Mutations in a minibinder against the LytS histidine kinase domain

The target is the histidine kinase domain of sensor protein LytS from Oceanobacillus iheyensis.

Target sequence: ISGLEAEKMKKLLKEAKMRNLQAQINPHFLFNTFHLIHSLLRVDAEKARHILVQLSQFMRANLKIASESLVPLHKELEHLQAYLEIVQARFPDQISTSIHVDDYLLDIEIPPATLQPLVENSIQHGLSLSTSKGILTINITKTDNNVSIVLLDNGQGFEEKLLPILGKKPLHQNENKGNGIALYNINQRLISLLGEDSQLHIQNTDKGSMVQFILPYRN

Starting binder sequence: DAKEFFEAAAELYEFFQEFAKLQLGPDFDLEKPTGPLGEQFVEADRQMKAMVAEARRFFKAQQ

The predicted pose of the binder on its target:
């Protein structure tokens, strides 16, 4: 490879990483969390400190995502926990979350920034408009040769006419503030890194909605 | 602990500056914001600085 071709490839890779990073980090989440920390300082300085540290950890993890294609599941869960603590501080007593995973699955590999955007989508689309307490459950279990990841919420669900195209086409951002774009981007990354079998499956349930995908289990 | 607070704030501010450049370009200038997102970054910078200033007063008052 010539020096000119190497320079062009480096530039294209940097641009691709920047676009991916821009799509995964929500500036409004950052701004709202700054506001929360500032408002908490006069009321509960210890909580303000805790949220600040959690935000710092969350942002550091997002910076790493741009350089990695796969991470251990426990790192993705730590990233998600930091996000959830901030969300629960912004919406006290409005959202209950639970994550169920067998310990021996914590070292399996997952594309980074997969669970947090799915959870963010569930909160923005389904739970944040509810007058009742929101419930989000994540179940991570082993099947024969795969790991099944299921996200369940008790929100309003998706419009039935949109279900066939959710995650498969970039939907209009004006109506849902990027819900359709976020699902599309996550699904494309799953397919690109892991193949068609790992695509998202999205459906309504009697109590809300379900998002499911699988990861290959190699050990 | 006041030390942990200010260490985390400094680290987060460094990330905020890099994140602004990722979102708006390497030449983004907080004194000359462009577009609605640029103005939001300027407001966030102001709020971050106000938060740090208020925290300094708060922890000094506890002495």
């Amino acid at each position: 490879i010539s020096g000119l071709e190497a320079e062009k490839m480096k530039k294209l890779l940097k641009e691709a990483k920047m676009r991916n990073l821009q799509a995964q980090i929500n500036p409004h989440f950052l701004f709202n969390t700054f506001h929360l920390i500032h408002s908490l300082l006069r009321v509960d300085a210890e909580k303000a400190r805790h949220i600040l540290v959690q935000l710092s950890q969350f942002m550091r993890a997002n910076l790493k995502i741009a350089s990695e294609s796969l991470v251990p599941l426990h790192k993705e869960l730590e990233h998600l926990q930091a996000y959830l603590e901030i969300v629960q501080a912004r919406f006290p007593d409005q959202i209950s979350t639970s994550i169920h995973v067998d310990d021996y699955l914590l070292d399996i590999e997952i594309p980074p920034a997969t669970l947090q955007p799915l959870v963010e989508n569930s909160i923005q689309h389904g739970l944040s408009l509810s007058t009742s307490k929101g419930i989000l459950t994540i179940n991570i279990t082993k099947t024969d040769n795969n790991v099944s990841i299921v996200l369940l919420d008790n929100g309003q669900g998706f419009e039935e006419k949109l279900l066939p195209i959710l995650g498969k086409k970039p939907l209009h951002q004006n109506e849902n503030k990027g819900n359709g774009i976020a699902l599309y981007n996550i699904n494309q990354r799953l397919i690109s890194l892991l193949g068609e079998d790992s695509q998202l499956h999205i459906q309504n349930t009697d109590k809300g909605s379900m998002v499911q995908f699988i990861l290959p289990y190699r050990n | 602990d006041a030390k942990e607070f200010f260490e985390a704030a400094a680290e987060l501010y460094e990330f905020f500056q890099e994140f602004a450049k990722l979102q708006l370009g390497p030449d983004f200038d907080l004194e000359k914001p462009t577009g609605p997102l640029g103005e939001q970054f300027v407001e966030a910078d102001r709020q971050m600085k106000a938060m740090v200033a208020e925290a300094r007063r708060f922890f000094k008052a506890q002495q």

All structures and outcomes here are computed predictions about the binding interface, not measurements.

With the starting binder as the baseline, what would you expect M51H to do to the strength of binding?

Result: Probably nothing, by the prediction, so the baseline stays. In the binder's second helix, M51 touches target I37 and H38. Histidine leaves target H38 for L41, A48, R49 and L52, hydrogen-bonding to the backbone of A48 and R49. Losses elsewhere, including binder E4's salt bridge to target R49, may cancel these gains.

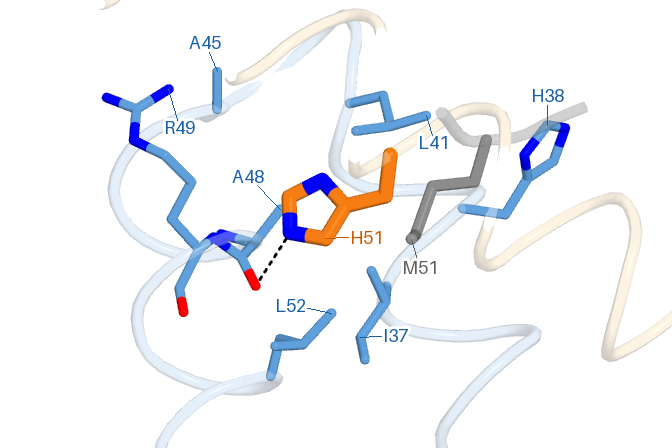
M51H beside target I37, H38, A48 and R49, with the old side chain gray, the new one orange and target residues blue. These views use one predicted model apiece and draw its polar contacts as dashes; some don't hold up in repeat predictions, and the text doesn't count them.

Would swapping the baseline for the M51Q candidate improve binding?

Result: Yes, an improvement is predicted, and M51Q enters the baseline. Glutamine keeps target I37 and trades H38 for L41, A48 and R49. Histidine makes much the same exchange, so the contacts do not explain why only glutamine helps.

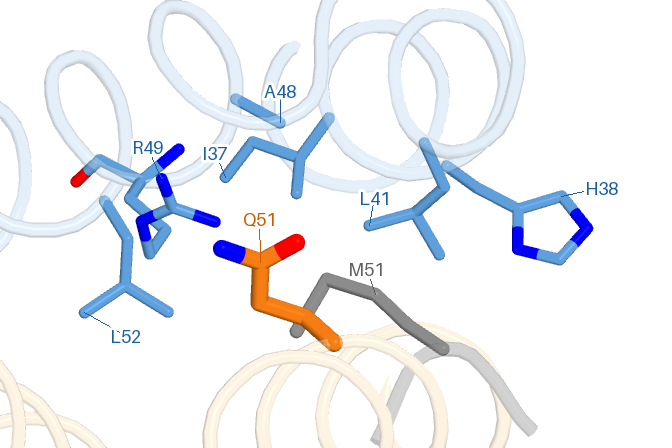
M51Q beside target I37, H38, L41, A48 and R49.

Does F15L+F19Q+F58V hurt or help binding?

Result: It helps in the model, and all three mutations are carried forward. The pose shifts. In the binder's first helix, position 15 keeps target M59 and exchanges M18 and L21 for S56, R60 and L63. Binder F19 lay against target Q22, I25, P27 and L30; glutamine meets I25, M59 and L63 and hydrogen-bonds to N62 and the A23 backbone, which phenylalanine's ring cannot do. In the second helix, binder position 58 moves from target R49 to L41 and R42. No single mutation can be credited.

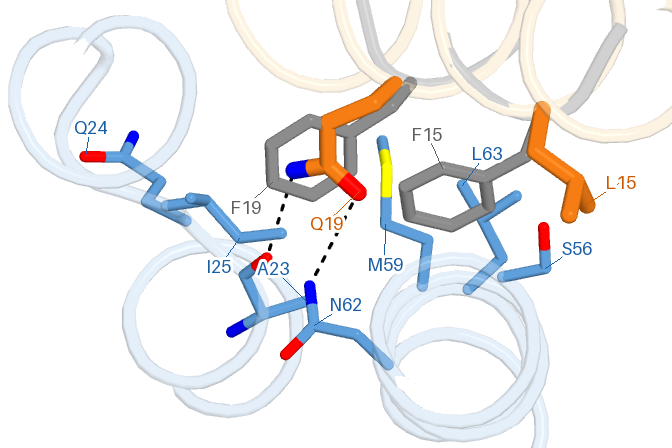
F19Q and F15L near target A23, I25, M59, N62 and L63, with the old binder laid onto the new pose.

Is the E54K candidate better, worse or the same as the baseline?

Result: Worse, as modelled, and it is dropped. Either residue at this second-helix position touches target H38, but only glutamate forms a salt bridge with target R42. Replacing that attraction with a like charge probably explains the decline.

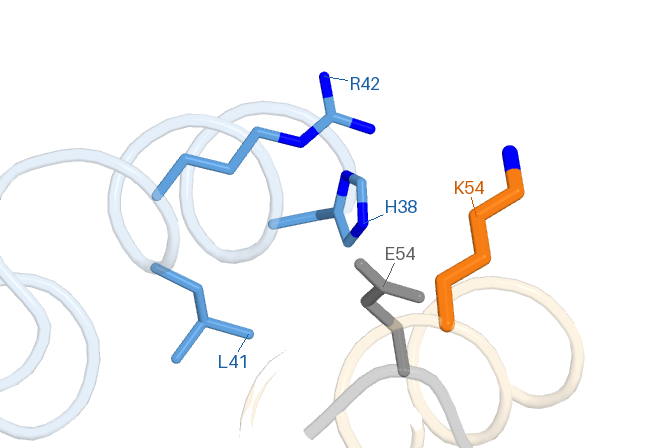
E54K beside target H38, L41 and R42.

If you tried Q19N+Q23R+Q51M, what outcome would you anticipate?

Result: Essentially no predicted change, so the baseline stands. Binder N19 keeps the hydrogen bond to target N62 and bonds to the backbone of target M59 instead of A23. Binder R23, in the first helix, preserves glutamine's bond to the target I25 backbone and adds one to Q24. Binder M51 reaches target I37 as well as H38. The polar links largely survive, though individual effects could offset one another.

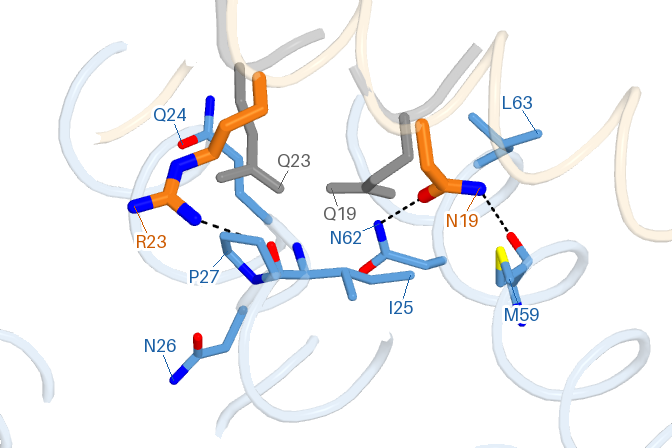
Q19N and Q23R near target Q24, I25, M59 and N62.

Would replacing the baseline with E18W+Q19V+Q47S improve binding?

Result: No, a large setback is predicted, and the candidate is discarded. In the baseline, binder E18 touches target L63, binder Q47 touches target F31, and binder Q19 hydrogen-bonds to target A23 and N62. The candidate cannot be placed reliably on the target, so its contacts are unknown. Valine's lack of a polar group is one possible cause, but the mutations are not separated here.

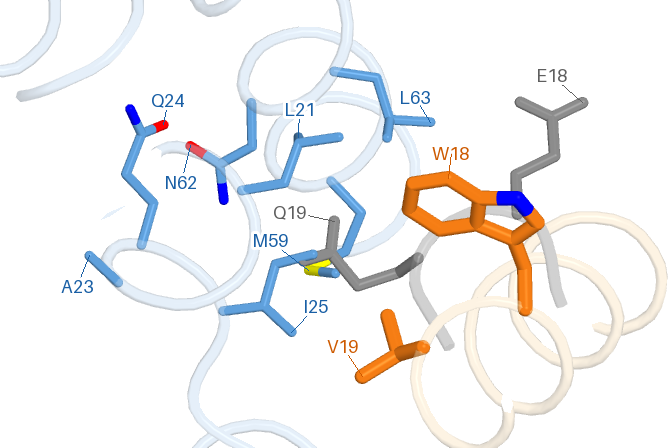
Q19V and E18W with target A23, I25, M59, N62 and L63.

What, if anything, would you expect Q19A to do to binding strength?

Result: The prediction is a large weakening, so binder Q19 stays. Alanine only grazes target I25, M59 and L63 and loses the hydrogen bonds to A23 and N62. This single mutation shows that position 19 matters in the model, probably through both reach and polarity.

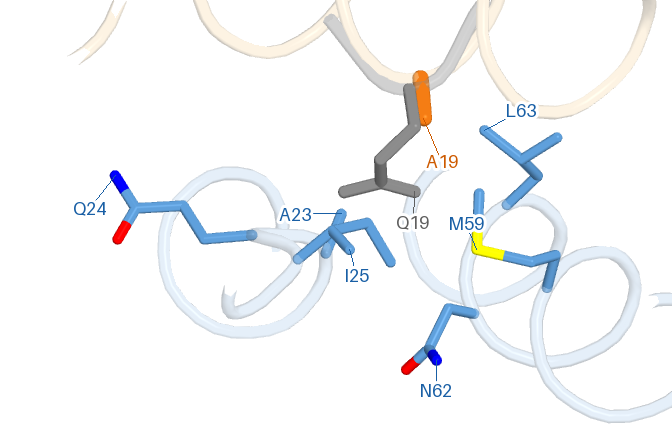
Q19A among target A23, I25, M59, N62 and L63.

Does A8E+E18S+Q23V help or hurt binding?

Result: It hurts predicted binding badly and is not kept. All three mutations lie in the first helix. Binder E8 fits more closely against target L52 and V53 than alanine does and hydrogen-bonds to target S56, while binder S18 still touches target L63. However, binder V23 scarcely reaches target I25 and loses the backbone bond there, and binder Q19 loses its bond to target N62. These polar losses may outweigh the new contacts, though no one mutation can be blamed.

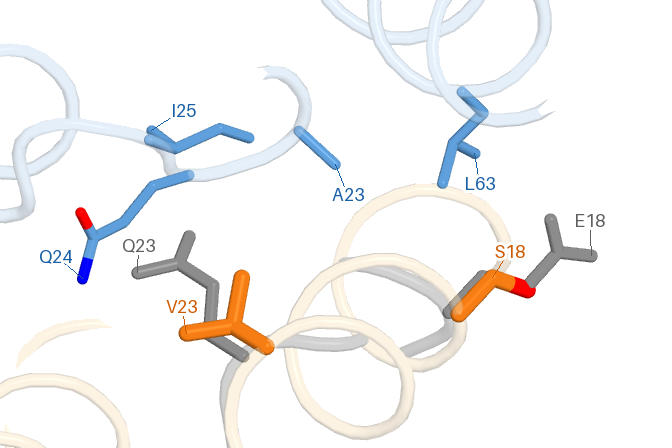
Q23V and E18S near target A23, Q24, I25 and L63.

Compared with the baseline, is Q23L better, worse or the same?

Result: Far worse in the prediction, so binder Q23 remains. Leucine rests against target L21, Q22 and I25, but gives up the Q24 contact and the I25 backbone bond. Binder Q19 also loses its bonds to target A23 and N62. This target loop appears to need a hydrogen-bonding partner, which may also hold binder Q19 in place.

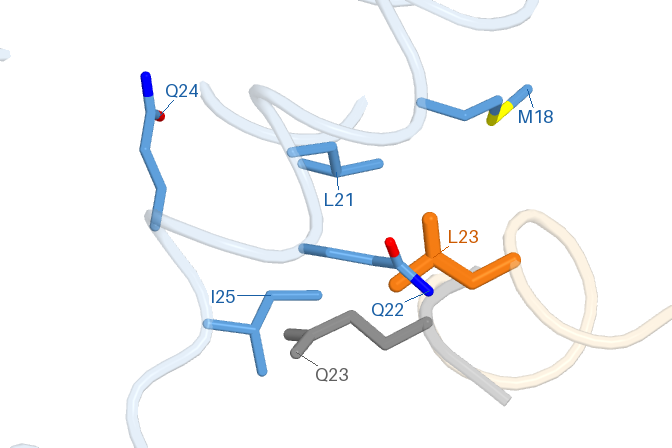
Q23L beside target L21, Q22, Q24 and I25.

What outcome would you anticipate from Q19S?

Result: A steep predicted decline, leaving the baseline unchanged. Like alanine, serine hardly meets target I25, M59 and L63 and makes none of glutamine's hydrogen bonds. Polarity alone seems insufficient when the side chain is too short to reach its partners.

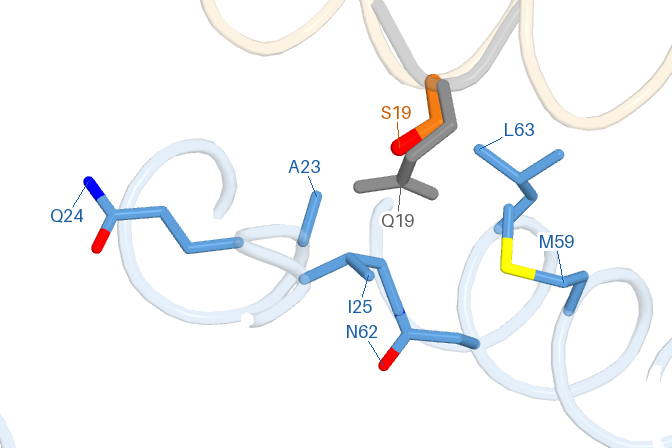
Q19S among target A23, I25, M59, N62 and L63.

What would you expect Q51M alone to do to binding strength?

Result: It is predicted to strengthen binding and joins the baseline. Binder Q51 now touches only target H38, whereas methionine also lies against the hydrophobic F34 and I37. Binder Q40 gains contact with target H28 too. This reverses the earlier preference for glutamine, plausibly because the shifted pose gives position 51 different surroundings. It also suggests that Q19N+Q23R offset methionine's benefit when they came together.

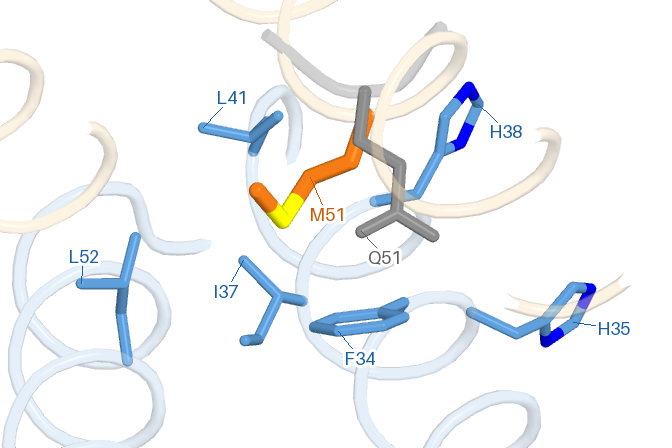
Q51M beside target F34, I37 and H38.

Would swapping the baseline for the L22M candidate improve binding?

Result: No, it is modelled as a lateral change and is not adopted. Leucine and methionine at this first-helix position both touch target A23, so the longer chain appears to add nothing.

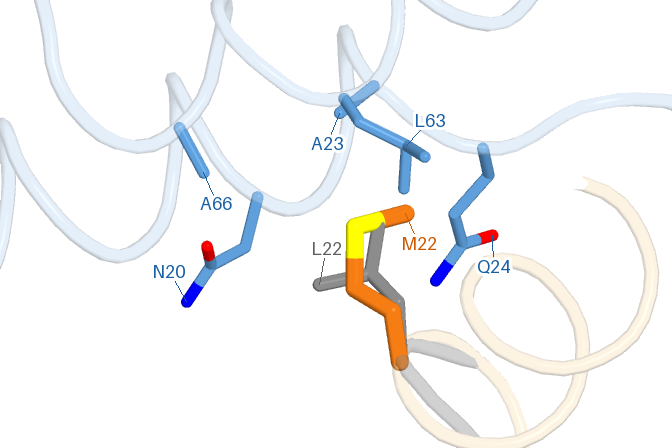
L22M near target N20, A23, Q24 and L63.

Does Q47A+M48F+A61E hurt or help binding?

Result: Neither, in the prediction, and the baseline holds. Along the second helix, binder A47 keeps target F31 and F34 but loses H35, and binder F48 meets target F34 as methionine does. Binder E61 forms a salt bridge with target R42, where alanine has no consistent contact. The effects may be small or may cancel.

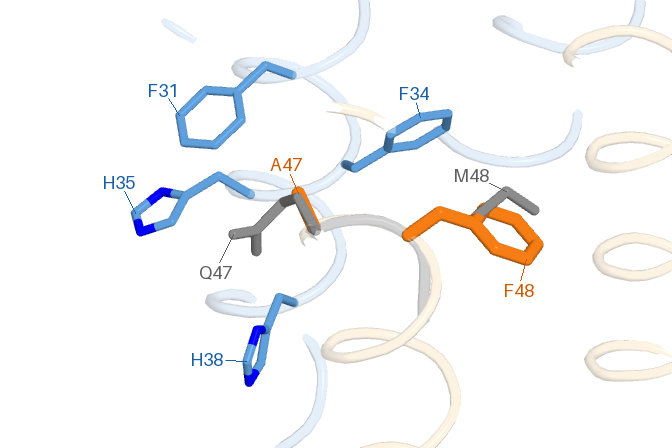
Q47A and M48F beside target F31, F34 and H35.

Is the Q47G candidate better, worse or the same as the baseline?

Result: About the same, as computed, so it is not kept. Glycine loses target H35 and only brushes F31 and F34, and binder A44 loses contact with target F34. Glutamine's contacts here apparently contribute little.

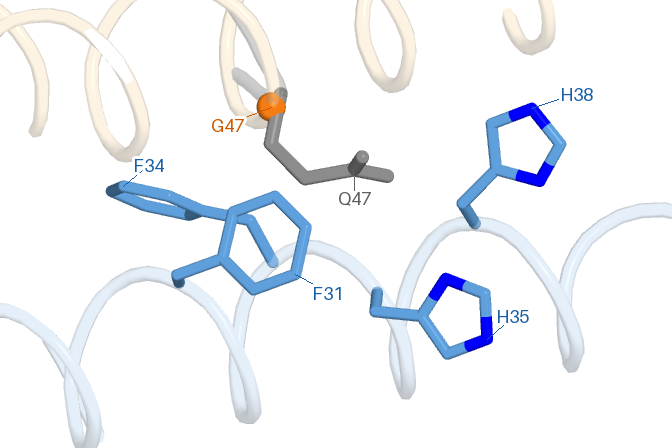
Q47G beside target F31, F34 and H35.

If you tried A44S, what outcome would you anticipate?

Result: Essentially no change in predicted binding, and alanine stays. Serine at this second-helix position keeps target F31 and F34 and adds a hydrogen bond to the target P27 backbone. That bond may merely repay the cost of removing a hydroxyl from water.

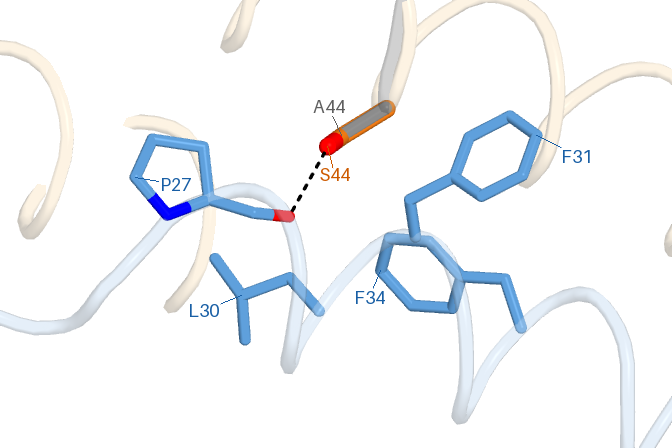
A44S beside target P27, F31 and F34.

The best design overall is the starting binder with F15L+F19Q+F58V, position 51 having returned to methionine. It is predicted to bind far better than the start, and its interface is modelled with confidence.

Final binder sequence: DAKEFFEAAAELYELFQEQAKLQLGPDFDLEKPTGPLGEQFVEADRQMKAMVAEARRVFKAQQ

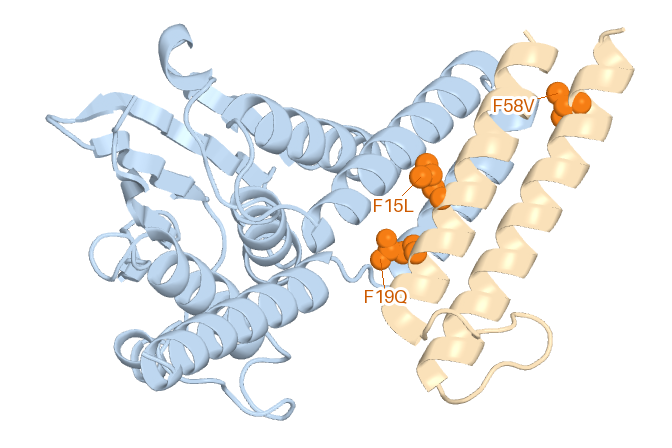
The final complex, with the target pale blue, the binder pale orange and side chains that differ from the start as orange spheres.

Against this target, the predictions most clearly favor hydrogen-bonding side chains with enough reach at binder positions 19 and 23. Glutamine suits both, linking to target N62 and the backbone of A23 and I25. They also favor an acidic residue at binder position 54, facing target R42, and, in the final pose, methionine at 51 against target F34, I37 and H38. Binder F5, L12, L15, F16 and V58 supply further hydrophobic contact, though none is tested alone.

Binder positions 22, 44, 47, 48 and 61 tolerate the mutations tried without predicted gain, even when a hydrogen bond or salt bridge appears. The predictions argue against small side chains at binder position 19, hydrophobic ones at 23 and a positive charge at 54.